# Nanobody variants against a DUF2789 protein

The target was a DUF2789 domain-containing protein from Gammaproteobacteria: MDTTKANLNTLFEQLGMASDPVSISHFIQGYHLDADTPIEAAGFWSQAQADFLKEGRCSDGEWSEIIDQLDTLLHKN

The starting binder was a nanobody (VHH): QVQLVESGGGLVQAGGSLRLSCAASGSIGWINLMGWYRQAPGKQRELVAVIFSNGETLYGDFVKGRFTISRGNAKNTVYLQMNSLSVEDTAVYYCAAMIRIGRRRYKTYWGQGTQVTVSS

Structure prediction before any mutation:
Amino acid sequence: MDTTKANLNTLFEQLGMASDPVSISHFIQGYHLDADTPIEAAGFWSQAQADFLKEGRCSDGEWSEIIDQLDTLLHKN
Amino acid sequence: QVQLVESGGGLVQAGGSLRLSCAASGSIGWINLMGWYRQAPGKQRELVAVIFSNGETLYGDFVKGRFTISRGNAKNTVYLQMNSLSVEDTAVYYCAAMIRIGRRRYKTYWGQGTQVTVSS
């Protein structure tokens, strides 16, 4: 089923990553962002992924909130 | 101005259950997500469970169906029902919340933590 709804599942799909809940949880557990590192600046993204995150975070569209959720989940402390 | 207060921790025997509670209070804007992390001595803090504003949930890999996060009627309170506990679940459990503090601005708040100790 094609969907344009913005959530963590569809965000991971847009980033070309496995998007089931177990895969998302595994990704979050495996990576950590320093407090001063914004999500789009993390070293583990491809350039295309980083560009998508930067633009999506700054837009008035639906992605900005979802990207902020992922940012929060990766900043575990 | 925001405080997260955890409760429900304690000592429990393996195979037992505990229910953790966390309440946000103070000058609370809209809560986008709320949940639990844990940290055992010598280990990194890890995701246990979160519940998003739309009601969807996400659990850490180690949970394996044993824990359930839920939200209270007031929406500023979350619960973590922990069943089938093992010694590996011994940790300090921290509540966290991502709360709106301005236009397109969020801040993550953390509780002080509640100890869960599982004895064999």

The site was mostly helical. The binder's three variable loops (CDRs) met a helix carrying target Glu65, Asp68, Gln69, Thr72 and Leu73. CDR2 also reached target Leu8 and a stretch around Ser25, while CDR3 extended toward target Arg57 and Asp60. Residues are numbered sequentially along each chain, not by an antibody scheme.

All structures and binding outcomes here came from computation, not experiment. Each design was made from the best one so far, called the reference, and compared with it.

1. Leu58Gly greatly reduced predicted binding. In CDR2, the leucine had rested against target Pro21, Ile24 and Ser25. The variant could not be placed reliably, but glycine has no side chain and probably left this largely nonpolar patch uncovered.

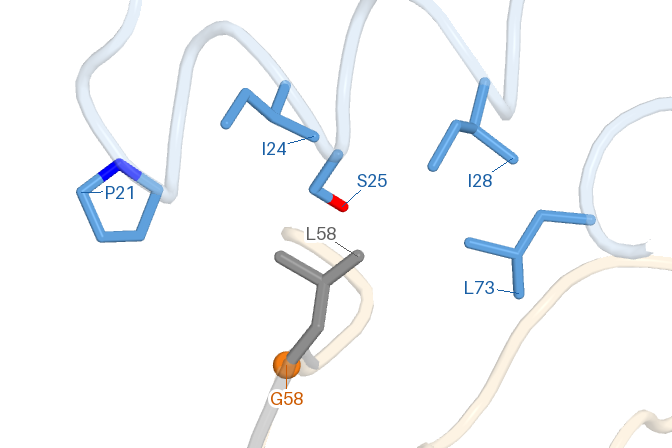
Leu58Gly, overlaid on the reference pose near target Pro21, Ile24 and Ser25, with the old residue gray, the new one orange and target residues blue. Only one of the repeated predictions is pictured each time, with dashes for its possible hydrogen bonds; the discussion ignores those that don't recur across predictions.

2. With Val50Tyr and Met98Thr, the design ranked far lower. Val50 in CDR2 had touched target Leu73, and Met98 in CDR3 had lain along target Asp68, Gln69 and Thr72. No dependable pose emerged. Tyrosine may have crowded one spot, or threonine may have been too short for the other.

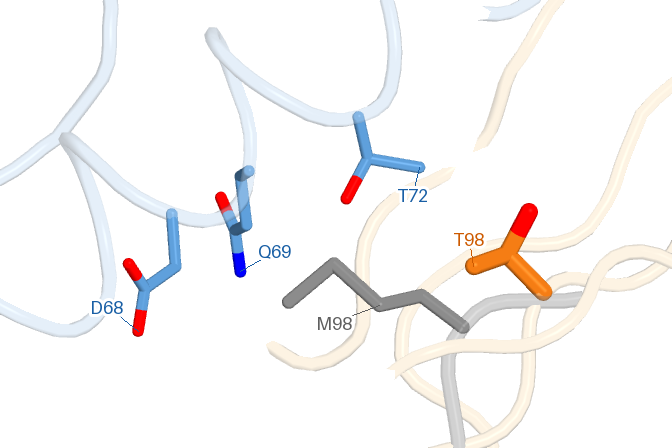
Met98Thr beside target Asp68, Gln69 and Thr72.

3. Met98Tyr and Tyr106Asn, both in CDR3, sent computed binding down. The binder's Tyr106 had only grazed target Glu65 and Asp68, whereas Met98 sat against the helix. A rigid ring may have fitted worse than flexible methionine, but the pose was uncertain and neither mutation was tested alone.

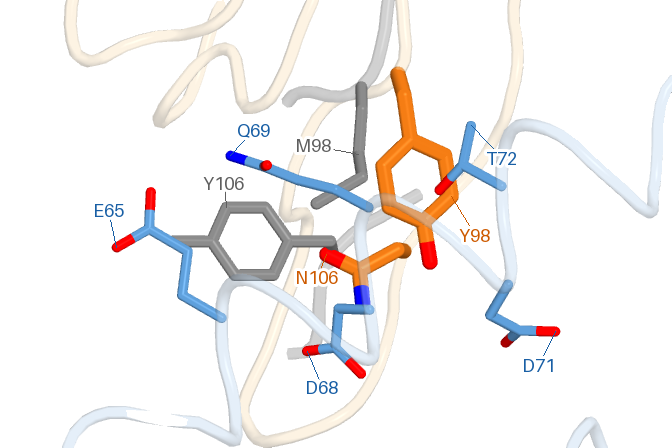
Met98Tyr and Tyr106Asn with target Glu65, Asp68, Gln69, Asp71 and Thr72.

4. Phe52Arg with Arg104Glu was expected to hurt badly. Phe52 in CDR2 had contacted target Leu8, Gln69 and Leu73. Arg104 in CDR3 had formed a salt bridge with target Asp60 and hydrogen bonds to the adjacent backbone. Placing a charge among leucines, or an acid beside an acid, could explain the loss, though no trustworthy structure was available to check.

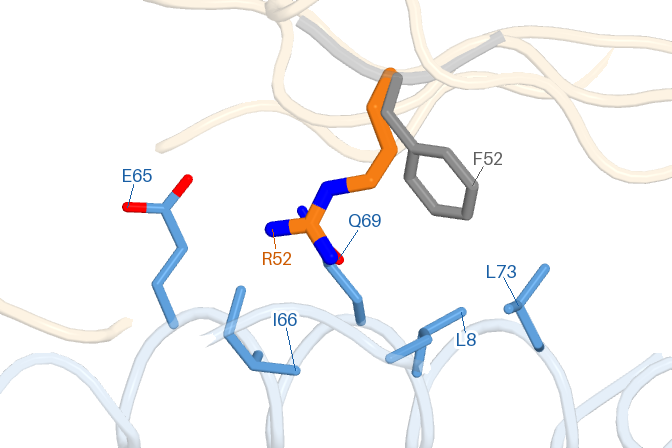
Phe52Arg, overlaid on the reference pose near target Leu8, Gln69 and Leu73.

5. Phe52Thr improved predicted binding, and this design became the reference. Threonine kept the contact with target Gln69 but gave up Leu8 and Leu73. The backbone of binder Asn32 gained a hydrogen bond to target Gln69, and binder Asn54 met target Asn7, while binder Glu46 lost its bond to target Gln29. The smaller side chain may have let the loops settle differently against the helix.

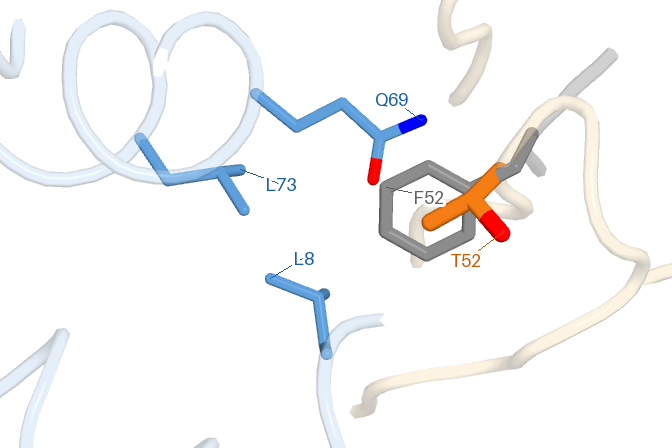
Phe52Thr among target Leu8, Gln69 and Leu73.

6. After Val50Glu and Thr52Asn, computed binding went down sharply. The replaced residues had touched target Leu73 and Gln69, respectively, and the new contacts could not be modelled with confidence. A carboxylate is a poor partner for leucine, a plausible cause, although the asparagine may also have contributed.

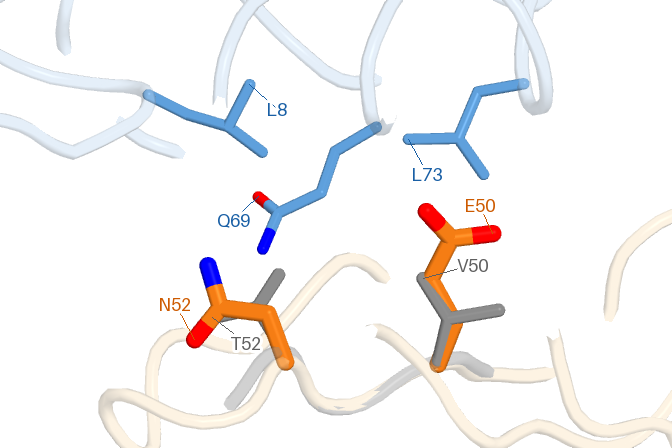
Val50Glu and Thr52Asn, overlaid on the reference pose near target Leu8, Gln69 and Leu73.

7. The design carrying Asn32Leu and Arg104Tyr ranked higher, and both mutations were kept. In CDR1, Leu32 gave up asparagine's side-chain hydrogen bonds, retained the backbone bond to target Gln69, and lay against Glu65, Asp68 and Gln69. Tyr104 traded bonds to the target backbone for packing against Arg57 and Cys58. Binder Trp30 and Ser53 also gained hydrogen bonds to target Glu65. Even polar residues offer carbon surfaces to cover, which may have favored either mutation.

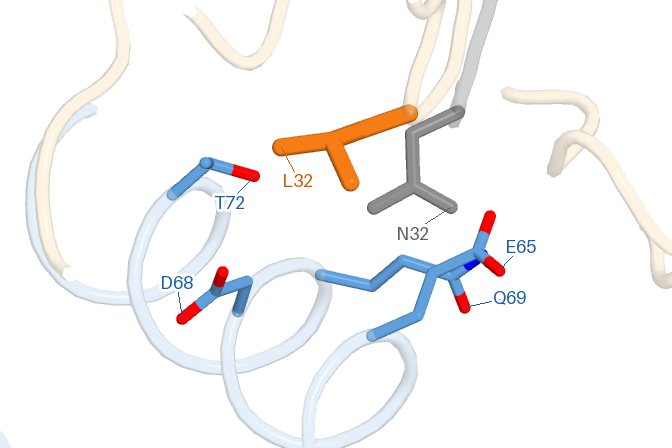
Asn32Leu alongside target Glu65, Asp68, Gln69 and Thr72.

8. Thr52Ala and Tyr106Phe together reduced predicted binding by a wide margin. In the reference, binder Tyr106 now hydrogen-bonded to target Asp71 and His75, while Thr52 still touched target Gln69. The variant's placement was unreliable, so the missing tyrosine hydroxyl and the shorter side chain at 52 both remained possible causes.

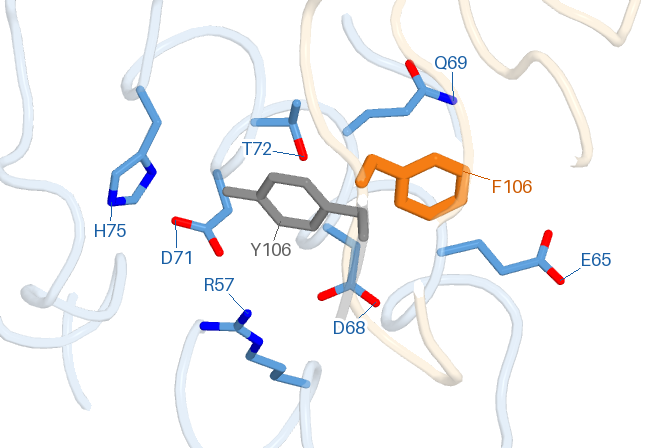
Tyr106Phe near target Asp71, Thr72 and His75.

9. With Tyr59Trp and Tyr106Asn, computed binding went up, giving a new reference. Position 59 in CDR2 held the same backbone hydrogen bond to target Ser25. Asn106 lost the tyrosine's bond to target His75 but bonded to Asp68 and Asp71, suggesting that a small amide suited this acidic patch. Tyr106Asn had also appeared in the lower-ranked design 3, so the accompanying residues evidently mattered.

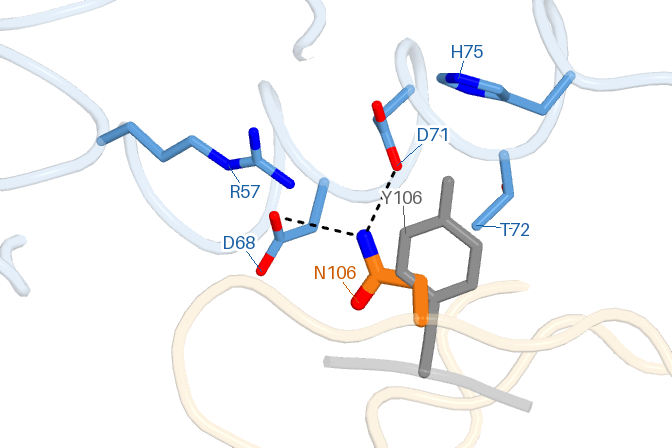
Tyr106Asn with target Asp68, Asp71, Thr72 and His75.

10. Trp30Arg left predicted binding essentially unchanged and was not carried forward. The CDR1 tryptophan had both leaned on target Glu65 and hydrogen-bonded to it, and arginine formed a salt bridge there instead. The two ways of engaging the glutamate appeared roughly equivalent.

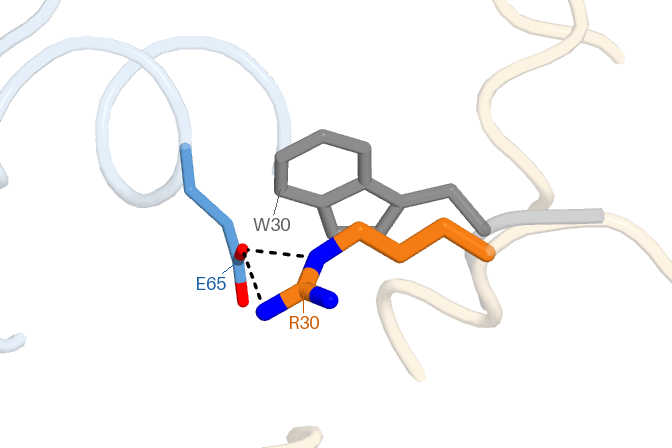
Trp30Arg next to target Glu65.

11. Combining Leu33Phe with Met98Glu gave a design that ranked lower. In CDR1, position 33 shifted from target Gln69 and Leu73 to Thr72 and Leu73. Glu98 gained a hydrogen bond to target Thr72 but lost methionine's contact with Leu73, and binder Asn54 lost its bond to target Gln69. The new bond probably could not offset the looser hold on Gln69 and Leu73.

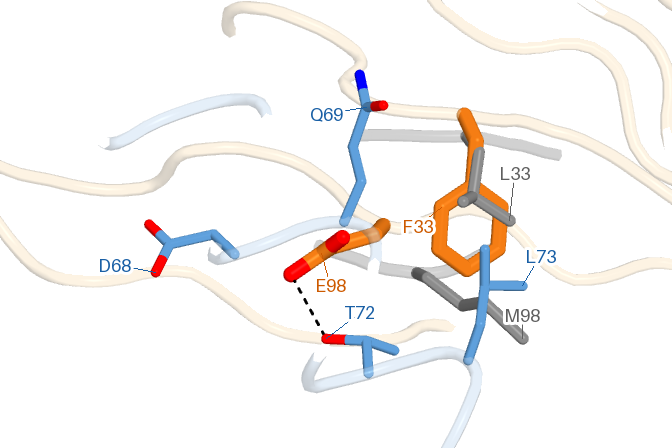
Leu33Phe and Met98Glu beside target Asp68, Gln69, Thr72 and Leu73.

12. Trp30Lys plus Arg100Met was expected to hurt severely. Lys30 formed a salt bridge with target Glu65, much as arginine had in design 10. In CDR3, Arg100 had paired with target Asp68 and bonded to the Ser64 backbone, whereas methionine scarcely reached Asp68. Binder Asn106 also lost its bond to that aspartate. Position 100 was therefore the likelier cause, though it was not isolated.

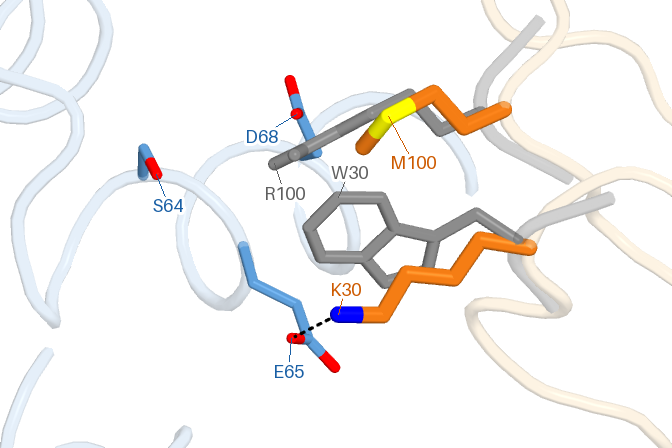
Trp30Lys and Arg100Met near target Ser64, Glu65 and Asp68.

13. Thr52Phe, a return to the starting residue, reduced predicted binding. The ring regained target Leu8 and Leu73, but binder Asn54 lost its bond to target Gln69, and binder Glu56 exchanged its hold on target Leu8 for a bond to Asn7. In agreement with design 5, bulk here seemed to cost the neighboring residues more than it added.

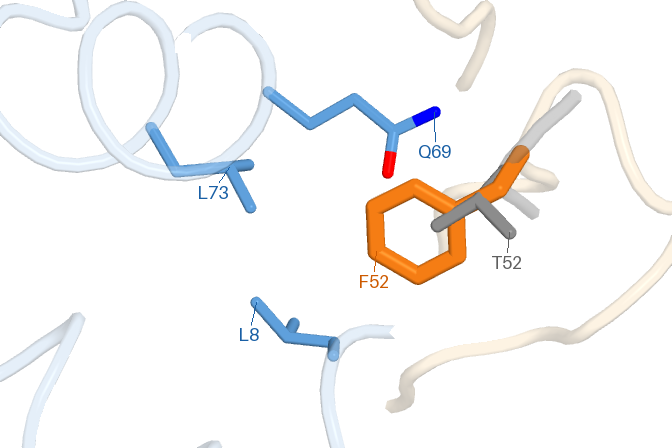
Thr52Phe among target Leu8, Gln69 and Leu73.

14. With Trp59Gln and Arg103Lys, predicted binding was about unchanged, and the reference stayed. Gln59 preserved the backbone bond to target Ser25, an interaction that needs no particular side chain. Lys103 in CDR3 lost arginine's salt bridge to target Asp60, suggesting that this bridge was dispensable in this pairing.

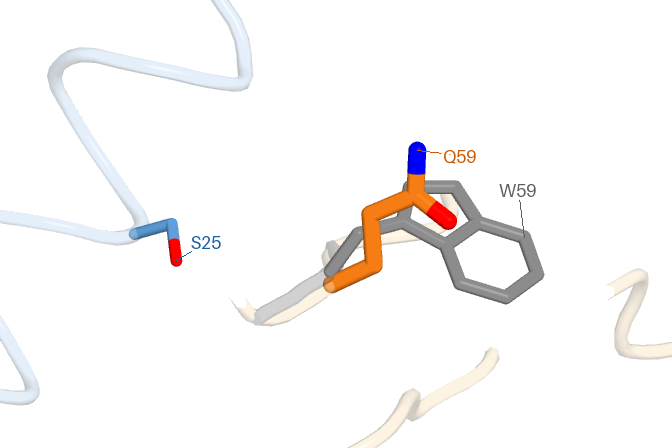
Trp59Gln next to target Ser25.

15. Leu32Asn and Glu56Thr drove computed binding far down. Asn32 recovered its hydrogen bonds to target Gln69 and the Glu65 backbone but no longer covered Asp68. In CDR2, Thr56 still touched target Leu8 and bonded to Asn9, yet lacked glutamate's bonds to their backbone. Either loss could have mattered, and the restored polar contacts did not make up the difference.

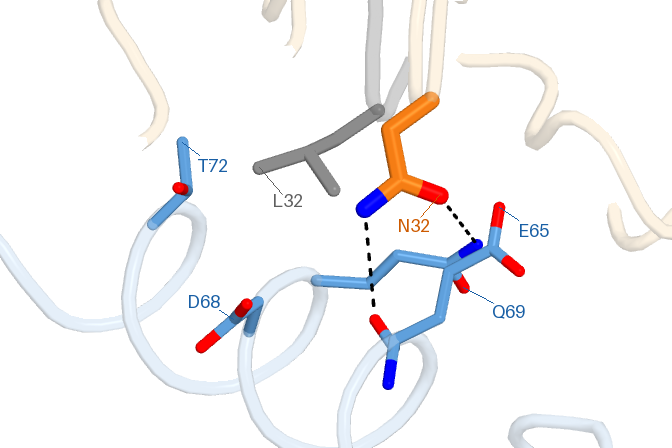
Leu32Asn alongside target Glu65, Asp68, Gln69 and Thr72.

16. The design with Leu32Arg and Val50Leu ranked much lower. Leu32 had rested on target Asp68 and Gln69, and Val50 on target Leu73. Arginine might seem suited to the nearby acids, and leucine is a conservative replacement for valine, but both add bulk. Without a credible pose, crowding remained only a guess.

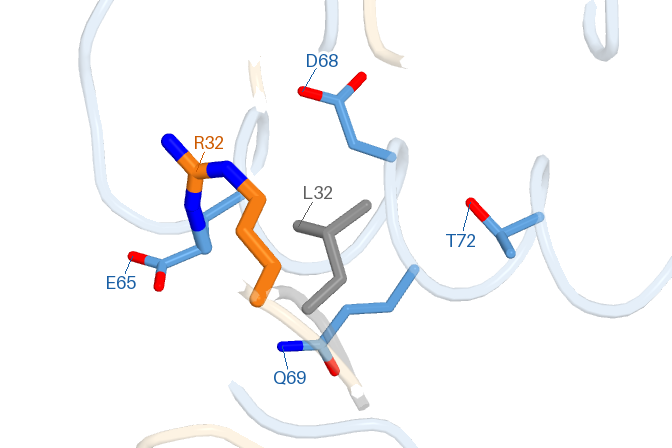
Leu32Arg with target Glu65, Asp68, Gln69 and Thr72.

The best overall was design 9, which carried Asn32Leu, Phe52Thr, Tyr59Trp, Arg104Tyr and Tyr106Asn. It ranked far higher than the start, and its interface was predicted with confidence.

Its sequence was: QVQLVESGGGLVQAGGSLRLSCAASGSIGWILLMGWYRQAPGKQRELVAVITSNGETLWGDFVKGRFTISRGNAKNTVYLQMNSLSVEDTAVYYCAAMIRIGRYRNKTYWGQGTQVTVSS

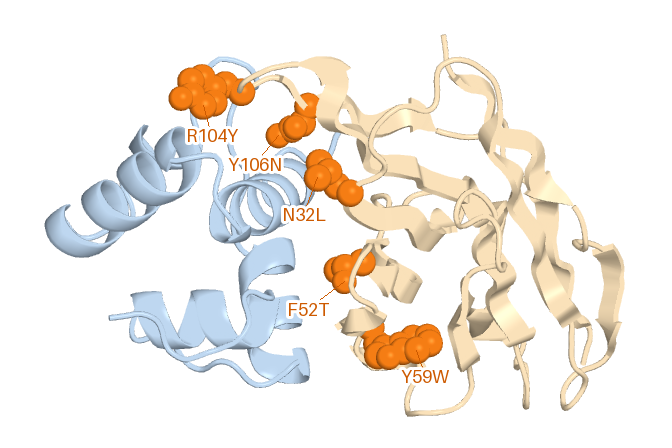
The whole final complex, with the target pale blue, the binder pale orange and the side chains that differ from the start as orange spheres.

The predictions favored a binder that covered the target helix from Glu65 to Leu73 with moderately sized side chains: nonpolar Leu32, Leu33, Val50 and Met98, plus the small Thr52. Threonine over phenylalanine at 52 was the clearest preference, having been tested alone in both directions. Most other preferences rested on paired mutations and were less certain.

Around that core, the favored binder offered the target's acids hydrogen-bond donors or positive charges: tryptophan or arginine at 30 for Glu65, Arg100 for Asp68, and Asn106 for Asp68 and Asp71. Farther out, binder Leu58 covered target Pro21 and Ile24, Glu56 held the target backbone at Leu8 and Asn9, and Tyr104 lay on target Arg57 and Cys58. Binder positions 59 and 103 appeared more tolerant. The predictions argued against removing the side chain at 58 or placing a bulky ring at 52 and, more tentatively, against adding bulk or charge at 50, replacing Leu32 or Met98, or losing the positive charge at 100.